Substitutions in a minibinder designed against a RelE/ParE family toxin

The target was a type II toxin-antitoxin system RelE/ParE family toxin from Flavobacteriales.

Target sequence: MIEGNNPSYDIIWDHSAKEDLRLIFEFNKSKFSNEFAQKINIEIYEVVGNIVFLKQWQKDEILGEPYRRIVVRHYKVIYRISDNKTIRILMVFDVRQDPSKYKLE

Starting binder sequence: SERERRRRETVRRVRRALDEVEATIAEGRRRLPADAFEELRDSAADDLADIRELLEAFEASDDDSAAEPLVKFARFGLSEVRAIYREAQQ

A model of the two together, with the target as the first chain:
């Protein structure tokens, strides 16, 4: 891991995004196993934790500005950058679900 | 064995992160207004529960490949709780 990012940004998860992760965990645990569900959630957290090191915060093509996205496996993580140097994690969406559910309210 | 030593070190690192989260909560109780502290506590409780559940699964499993991700996950949780505390001070 290359360090040297300046300025340093904080990552804060909105409650709804944490709820998304909990539902993803329960689904994967129920369908596959506890061990698989844990591996998936850890991987999502690891990818999210590395957002601050990306050179480019990719715009989400569907939701548009100001939303950014990063993909891990079949999940899309939606985030935005706040004025106080905080990256807020807004949603974790399983792209295999009904596309009409891909929205922020 | 060397494997057992590595697994114990993983557990120790995760538990140290848990202790640091608890220390942040304790500082928040002392220094934040009641509403801000309650928000910090509720957010930290989610992180603590997640980290503890994953640590428990690691300890019950023979899958050593989860060790590094688990330590990173614990550190990300701690970093988030500290970020919430910093925001609450503003």
């Amino acid at each position: 891991m290359i360090e040297g990012n300046n300025p340093s940004y904080d990552i804060i998860w909105d409650h709804s995004a944490k709820e998304d992760l909990r539902l993803i965990f329960e689904f994967n645990k129920s369908k596959f196993s506890n061990e698989f569900a844990q591996k998936i959630n850890i991987e999502i957290y690891e990818v999210v934790g590395n957002i601050v090191f990306l050179k480019q915060w990719q715009k989400d093509e569907i939701l548009g500005e100001p939303y950014r996205r990063i993909v891990v496996r079949h999940y899309k993580v939606i985030y935005r950058i706040s004025d106080n140097k905080t990256i807020r994690i807004l949603m974790v969406f399983d792209v295999r679900q009904d596309p009409s559910k891909y929205k922020l309210e | 064995s060397e494997r057992e030593r590595r697994r114990r070190e993983t557990v120790r690192r995760v538990r140290r992160a848990l202790d640091e989260v608890e220390a942040t909560i304790a500082e928040g109780r002392r220094r934040l207004p009641a509403d801000a502290f309650e928000e910090l506590r509720d957010s930290a409780a989610d992180d603590l529960a997640d980290i503890r559940e994953l640590l428990e699964a690691f300890e019950a499993s023979d899958d050593d490949s989860a060790a590094e991700p688990l330590v990173k996950f614990a550190r990300f949780g701690l970093s988030e709780v500290r970020a919430i505390y910093r925001e609450a001070q503003q």

Every effect described here rests on a model's scoring of a predicted interface, so structures and outcomes alike were computed, not measured.

The first variant, D46E+D47K+L54H in binder helix 2, was far inferior to the starting design by the score and could not be placed confidently on the target. D46 had only grazed target H15, but D47 had formed a salt bridge with target K18, and L54 had rested against target Q38. Lysine at 47 would set like charges together, a plausible but unseparated cause.

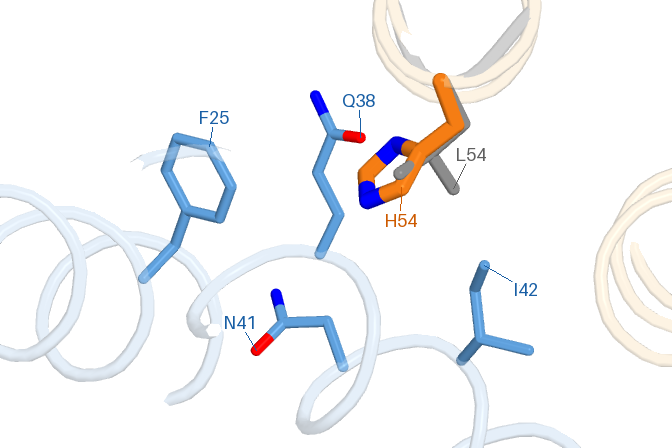
L54H overlaid on the parent's pose near target F25, Q38 and I42, with the old side chain gray, the new one orange and target residues blue. Only one of the repeated predictions is pictured each time, with dashes for its possible hydrogen bonds; only those that persist from model to model count as bonds in the text.

A57V+E80R was predicted to bind far worse and had no reliable pose. A57 in helix 2 had made no stable contact. E80 in helix 3 had packed against target W13, hydrogen-bonded to its backbone and paired with target K18. Arginine probably suited this site poorly, being longer and positively charged.

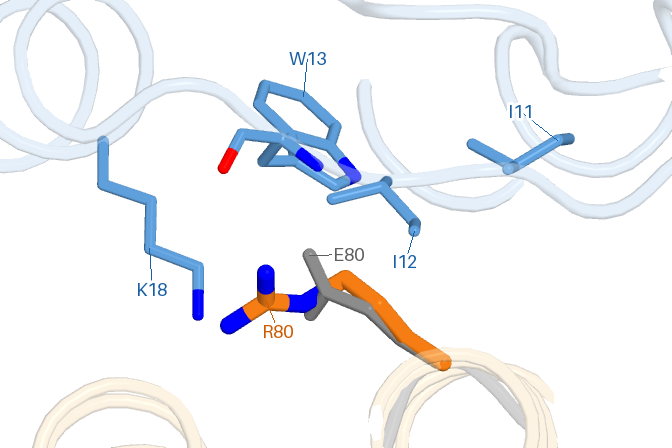
E80R overlaid on the parent's pose near target W13 and K18.

D46R+L54E+P69V was also far inferior by the score, and its placement was uncertain. D46 and helix 3 residue P69 had only brushed target H15 and I42, respectively. Replacing the nonpolar L54 with a charge beside target Q38 may have contributed, but the old contacts did not identify a cause.

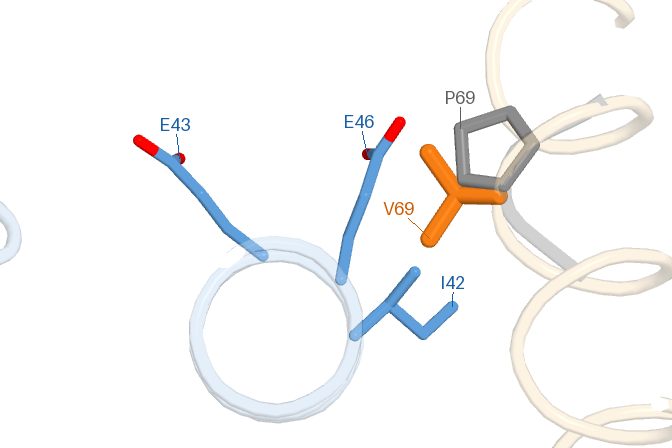
P69V overlaid on the parent's pose near target I42, E43 and E46.

A49D+E80Q was predicted to bind far better and became the parent. Position 49 in helix 2 had no stable target contact before or after. Q80 kept the hydrogen bond to the target W13 backbone but lost the packing on W13 and the salt bridge to target K18. A neutral amide may suit a backbone partner better than a carboxylate, which is costly to desolvate, although the contacts alone did not explain the gain and neither substitution was isolated.

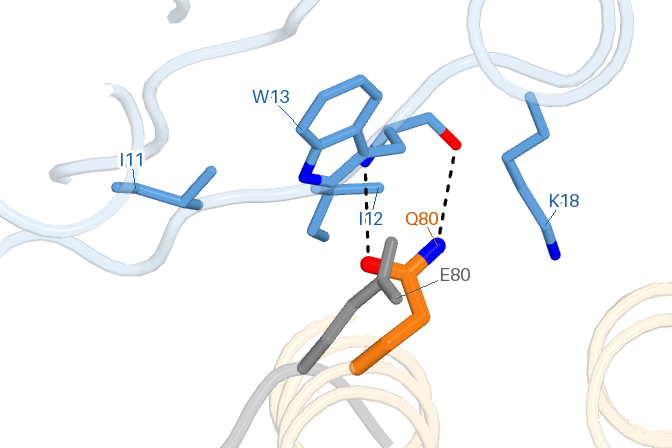
E80Q beside target I12, W13 and K18.

With A66S+Q80F, both in helix 3, the design was far inferior to its new parent by the score and lacked a dependable pose. A66 had lain at the margin of target Q38. Phenylalanine cannot reproduce the side-chain hydrogen bond from Q80 to the target W13 backbone, making it the likelier liability.

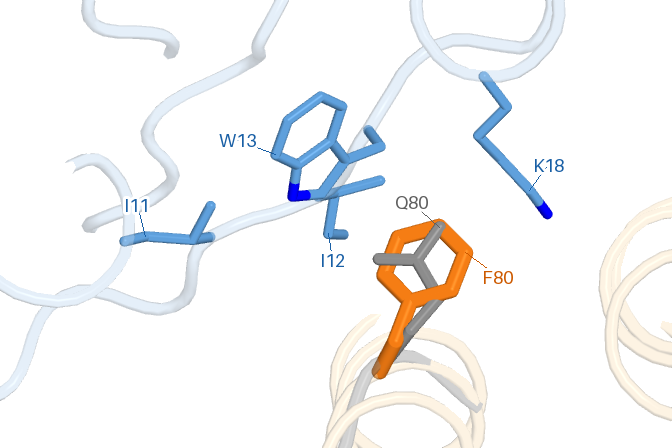
Q80F overlaid on the parent's pose near target I12, W13 and K18.

F76K+Q80N was predicted to bind far worse, with no convincing placement. F76 in helix 3 had lain against I42, Y45 and E46 of a target helix. Lysine would remove that broad aromatic surface, while asparagine, one methylene shorter than glutamine, might not reach the target W13 backbone.

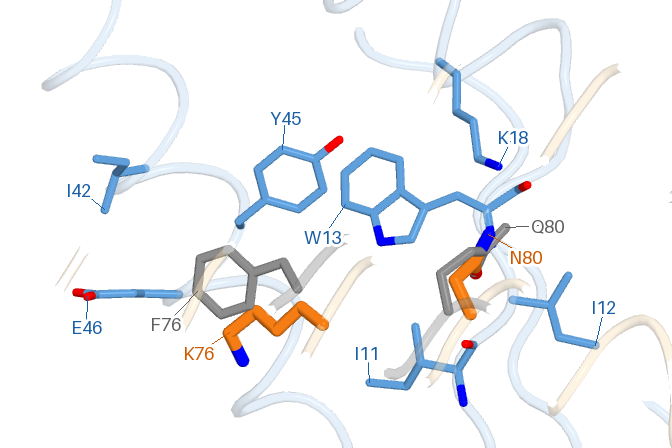
F76K+Q80N with target W13, K18, I42, Y45 and E46.

The score placed D46K+S65K+F76R far below the parent, and the binding mode was unresolved. D46 had lightly touched target H15 and K18, and S65 in helix 3 had skimmed target E35. Arginine at 76 could in principle pair with target E46, but probably made a poor replacement for a ring against target I42 and Y45.

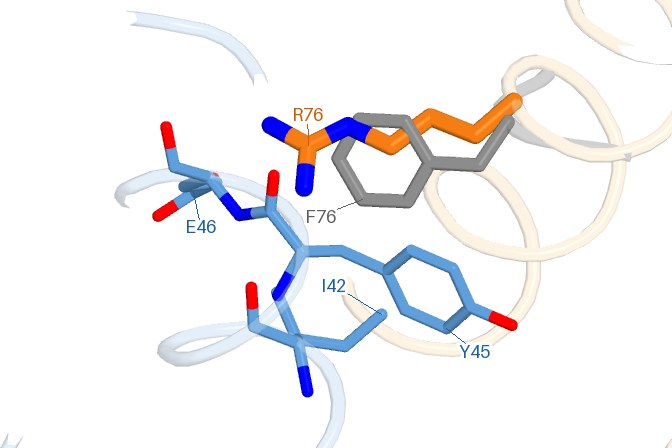
F76R overlaid on the parent's pose near target I42, Y45 and E46.

Q80E+A83E was predicted to bind far worse and yielded no trustworthy pose. It reversed the earlier substitution at the position facing target W13 and enlarged A83, which had fitted against D10 and I12 of a target strand. Because the starting design had docked with E80, crowding and repulsion between E83 and target D10 may have added to the loss.

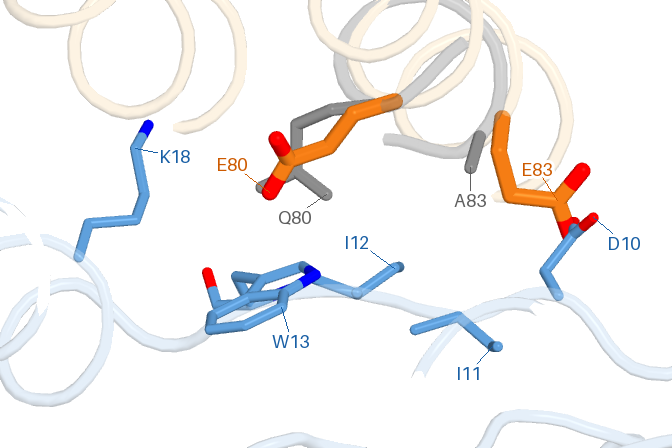
Q80E+A83E overlaid on the parent's pose near target D10, I12, W13 and K18.

G28A+S43D+L54Q proved far superior by the score and was carried forward. In helix 2, S43 had hydrogen-bonded to target K18, whereas D43 formed a salt bridge with it. Position 54 exchanged a slight contact with target Q38 for packing on target F25, and binder E87 gained a hydrogen bond to target N84. A28 in helix 1, like the glycine before it, made no stable contact but may have steadied the helix. The new charge pair was a plausible contributor, though it was not tested alone.

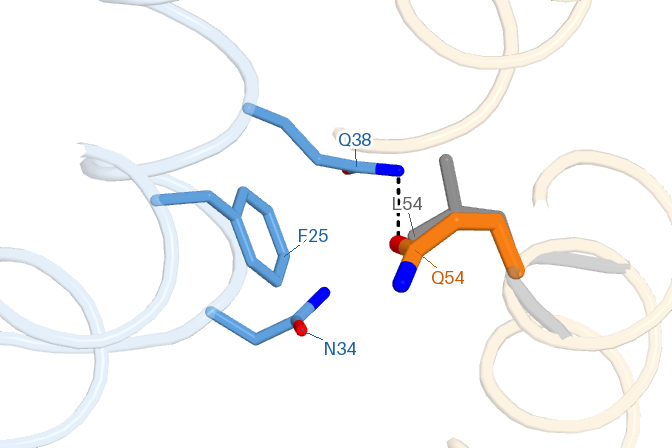
L54Q beside target F25, N34 and Q38.

R75E+S79A left the score essentially unchanged, and the parent was retained. Neither helix 3 position engaged the target consistently before or after, which probably explained the tolerance. Binder F73 lost its packing on target I42 without evident cost.

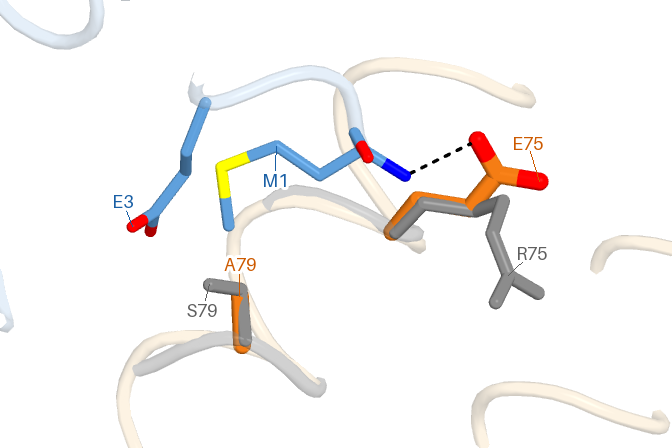
R75E+S79A with target M1 and E3.

For Q54R+F76A, predicted binding was far worse. R54 gave up the contact with target F25, A76 no longer reached target I42, Y45 or E46, and binder F73 slipped off I42. Removing the ring at 76 presumably left this largely hydrophobic patch uncovered, although R54 may have shared the blame.

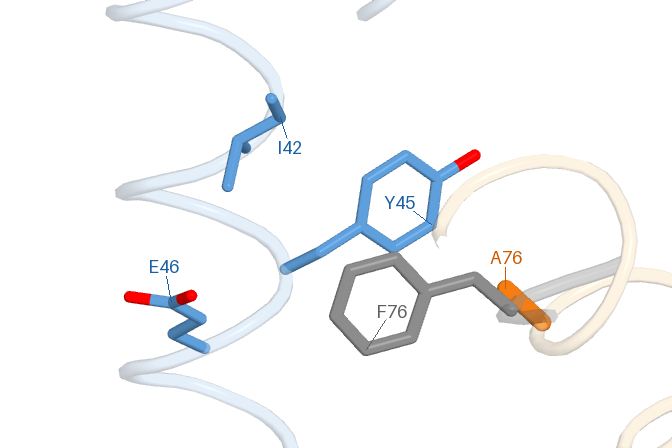
F76A beside target I42, Y45 and E46.

D43R+F76L was far inferior by the score. R43 hydrogen-bonded to the target W13 backbone in place of the salt bridge with target K18, and L76 kept target Y45 but lost I42 and E46. Binder Q54 gained packing on target Q38, while binder E87 lost its hydrogen bond to target N84. Hydrophobicity alone seemed insufficient to preserve the contacts at 76.

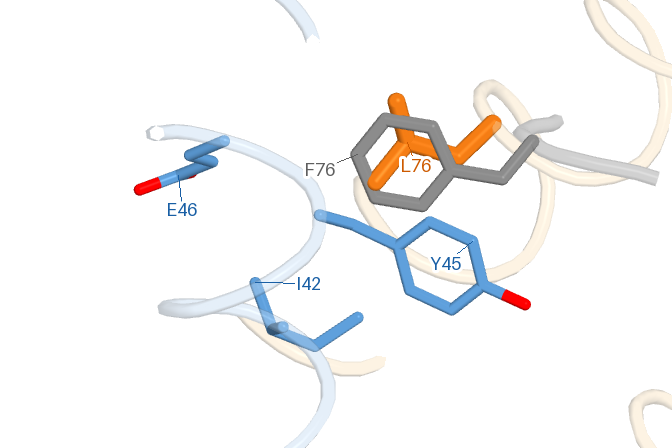
F76L beside target I42, Y45 and E46.

D46F+D47Y+Q54L was predicted to bind far worse and could not be docked with confidence. It removed the D47 salt bridge to target K18 and replaced Q54, which had packed on target F25. D46 had been loosely associated with target H15, K18 and R22, a basic surface that probably favored acids over bulky rings.

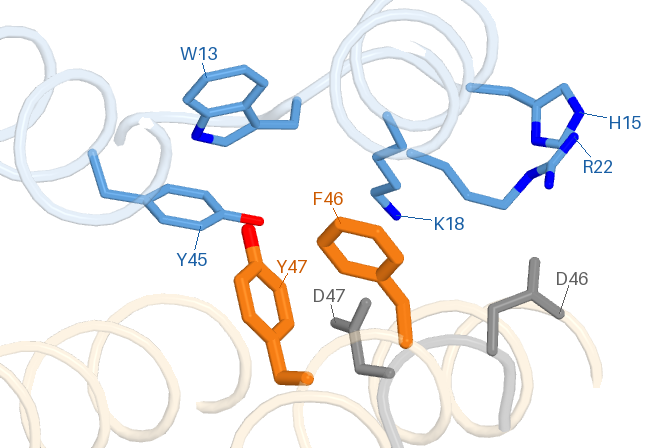
D46F+D47Y with target H15, K18 and R22.

D43E+F73I was inferior by the score, though by a smaller margin. E43 preserved the salt bridge with target K18, but I73 in helix 3 only grazed target I42, where F73 had packed against both I42 and Y45. Binder P69 gained packing on I42. Binder D50 lost a salt bridge to target R22, binder Q54 left target F25, and binder D63 moved away from the like-charged target E35. Loss of the aromatic contact was a reasonable, unproven explanation.

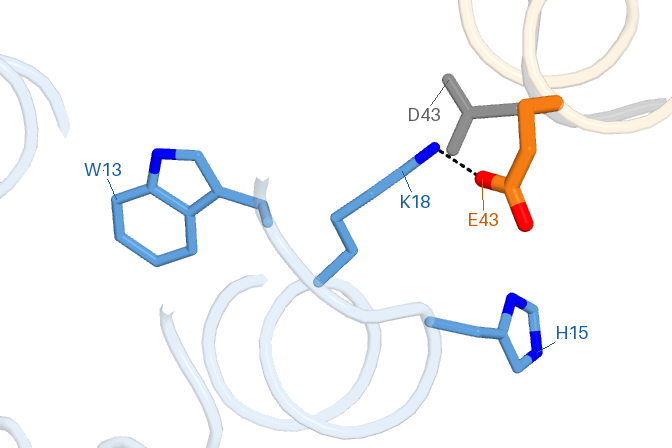
D43E beside target W13, H15 and K18.

F76Y+A83Y was predicted to bind far worse, and its pose was unreliable. Tyrosine at 76 added only a hydroxyl to the ring facing target I42, Y45 and E46, whereas at 83 it put a large ring where a methyl group had met target D10 and I12. Either a buried hydroxyl or crowding could have been responsible.

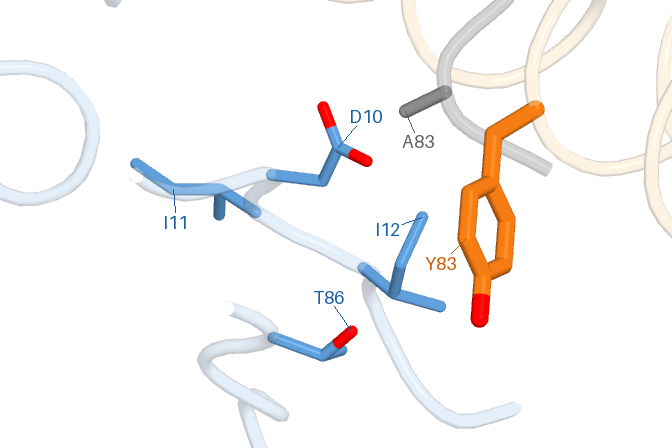
A83Y with target D10, I12 and T86.

By the score, D43N+E87R was far inferior. N43 traded the salt bridge with target K18 for a backbone hydrogen bond. E87, late in helix 3, had packed on target I12, hydrogen-bonded to target N84 and paired with target R88. R87 instead paired with target D10, packed on D10 and K85, and bonded to the target backbone at N84 and K85. Binder Q80 gained packing on K18, and binder A83 lost target I12. The new contacts apparently did not compensate for the displaced acids.

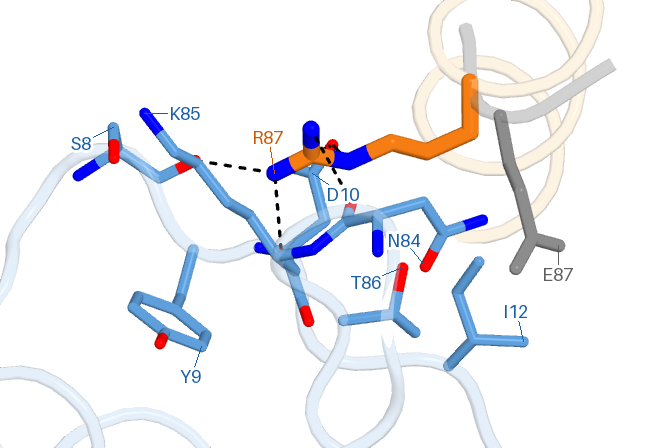
E87R beside target D10, I12, N84 and K85.

A83K+E87K was likewise predicted to bind far worse. K83 touched target D10 but not I12. K87 kept target I12, paired with D10 and bonded to the target backbone at N84 and K85, but lacked the salt bridge to target R88. Binder D46 gained a hydrogen bond to target H15, and binder S65 packed on target E35. Again, added contacts seemed not to replace the fit of A83 and E87.

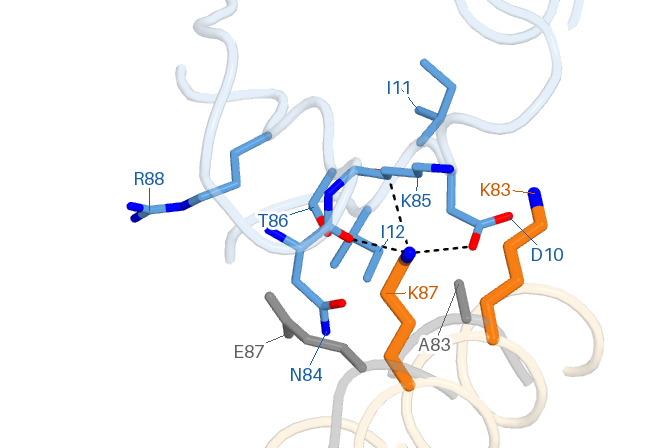
A83K+E87K with target D10, I12, N84, K85 and R88.

A66Q+G77L was superior by the score and became the parent. The longer, polar Q66 hydrogen-bonded to target Q38, which alanine had scarcely reached, and binder P69 gained packing on target I42. Position 77 remained without stable target contact, although leucine may have stabilized helix 3. Binder D50, Q54 and D63 parted from target R22, F25 and E35, respectively, as they had with D43E+F73I, suggesting that those contacts were dispensable.

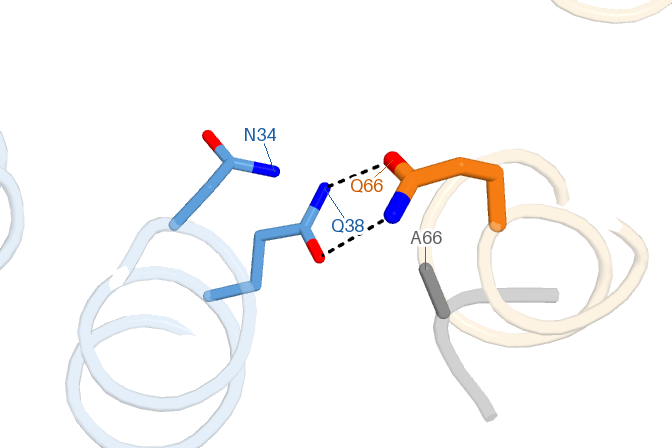
A66Q beside target N34 and Q38.

Q66A+F76Y+R86I was predicted to bind far worse and gave no credible pose. It removed the Q66 hydrogen bond to target Q38 and the salt bridge from helix 3 residue R86 to target D10. Both variants containing Y76 lost their pose, which cast suspicion on the hydroxyl near target I42, Y45 and E46 without isolating it.

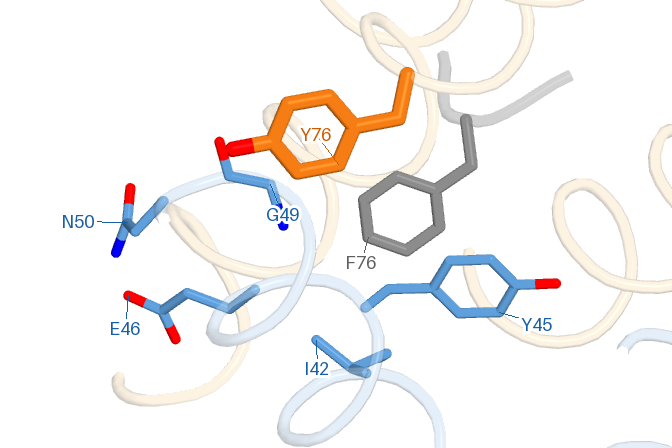
F76Y with target I42, Y45 and E46.

The best design overall was the A66Q+G77L variant, which carried G28A+S43D+A49D+L54Q+A66Q+G77L+E80Q relative to the start. It was predicted to bind far better than the starting design, with a confidently modelled interface.

Final binder sequence: SERERRRRETVRRVRRALDEVEATIAEARRRLPADAFEELRDDAADDLDDIREQLEAFEASDDDSQAEPLVKFARFLLSQVRAIYREAQQ

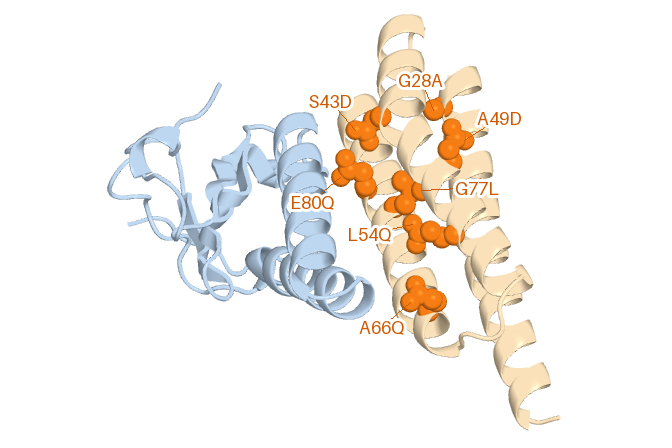
The final complex, with the target pale blue, the binder pale orange and side chains that differ from the start as orange spheres.

The predictions favored a binder whose helix 3 spanned a helix and the neighboring strands of the target. On the target helix, they favored phenylalanines at binder positions 73 and 76 over I42 and Y45, flanked by P69 packing on Q38 and I42, Q66 hydrogen-bonding to Q38, and K72 pairing with E46. On the strands, they favored glutamine at binder position 80 for the W13 backbone, and a small A83 and hydrophobic I84 against I12. Binder R86 paired with target D10 and binder E87 with target R88, while E87 and Q90 hydrogen-bonded to target N84. From helix 2, the acids D43 and D47 met target K18.

Because substitutions were always combined, the preference at each position remained an inference. The predictions argued against replacing either phenylalanine, enlarging position 83, departing from glutamine at 80, or placing positive charge at 43, 47 or 87, even where it created new contacts.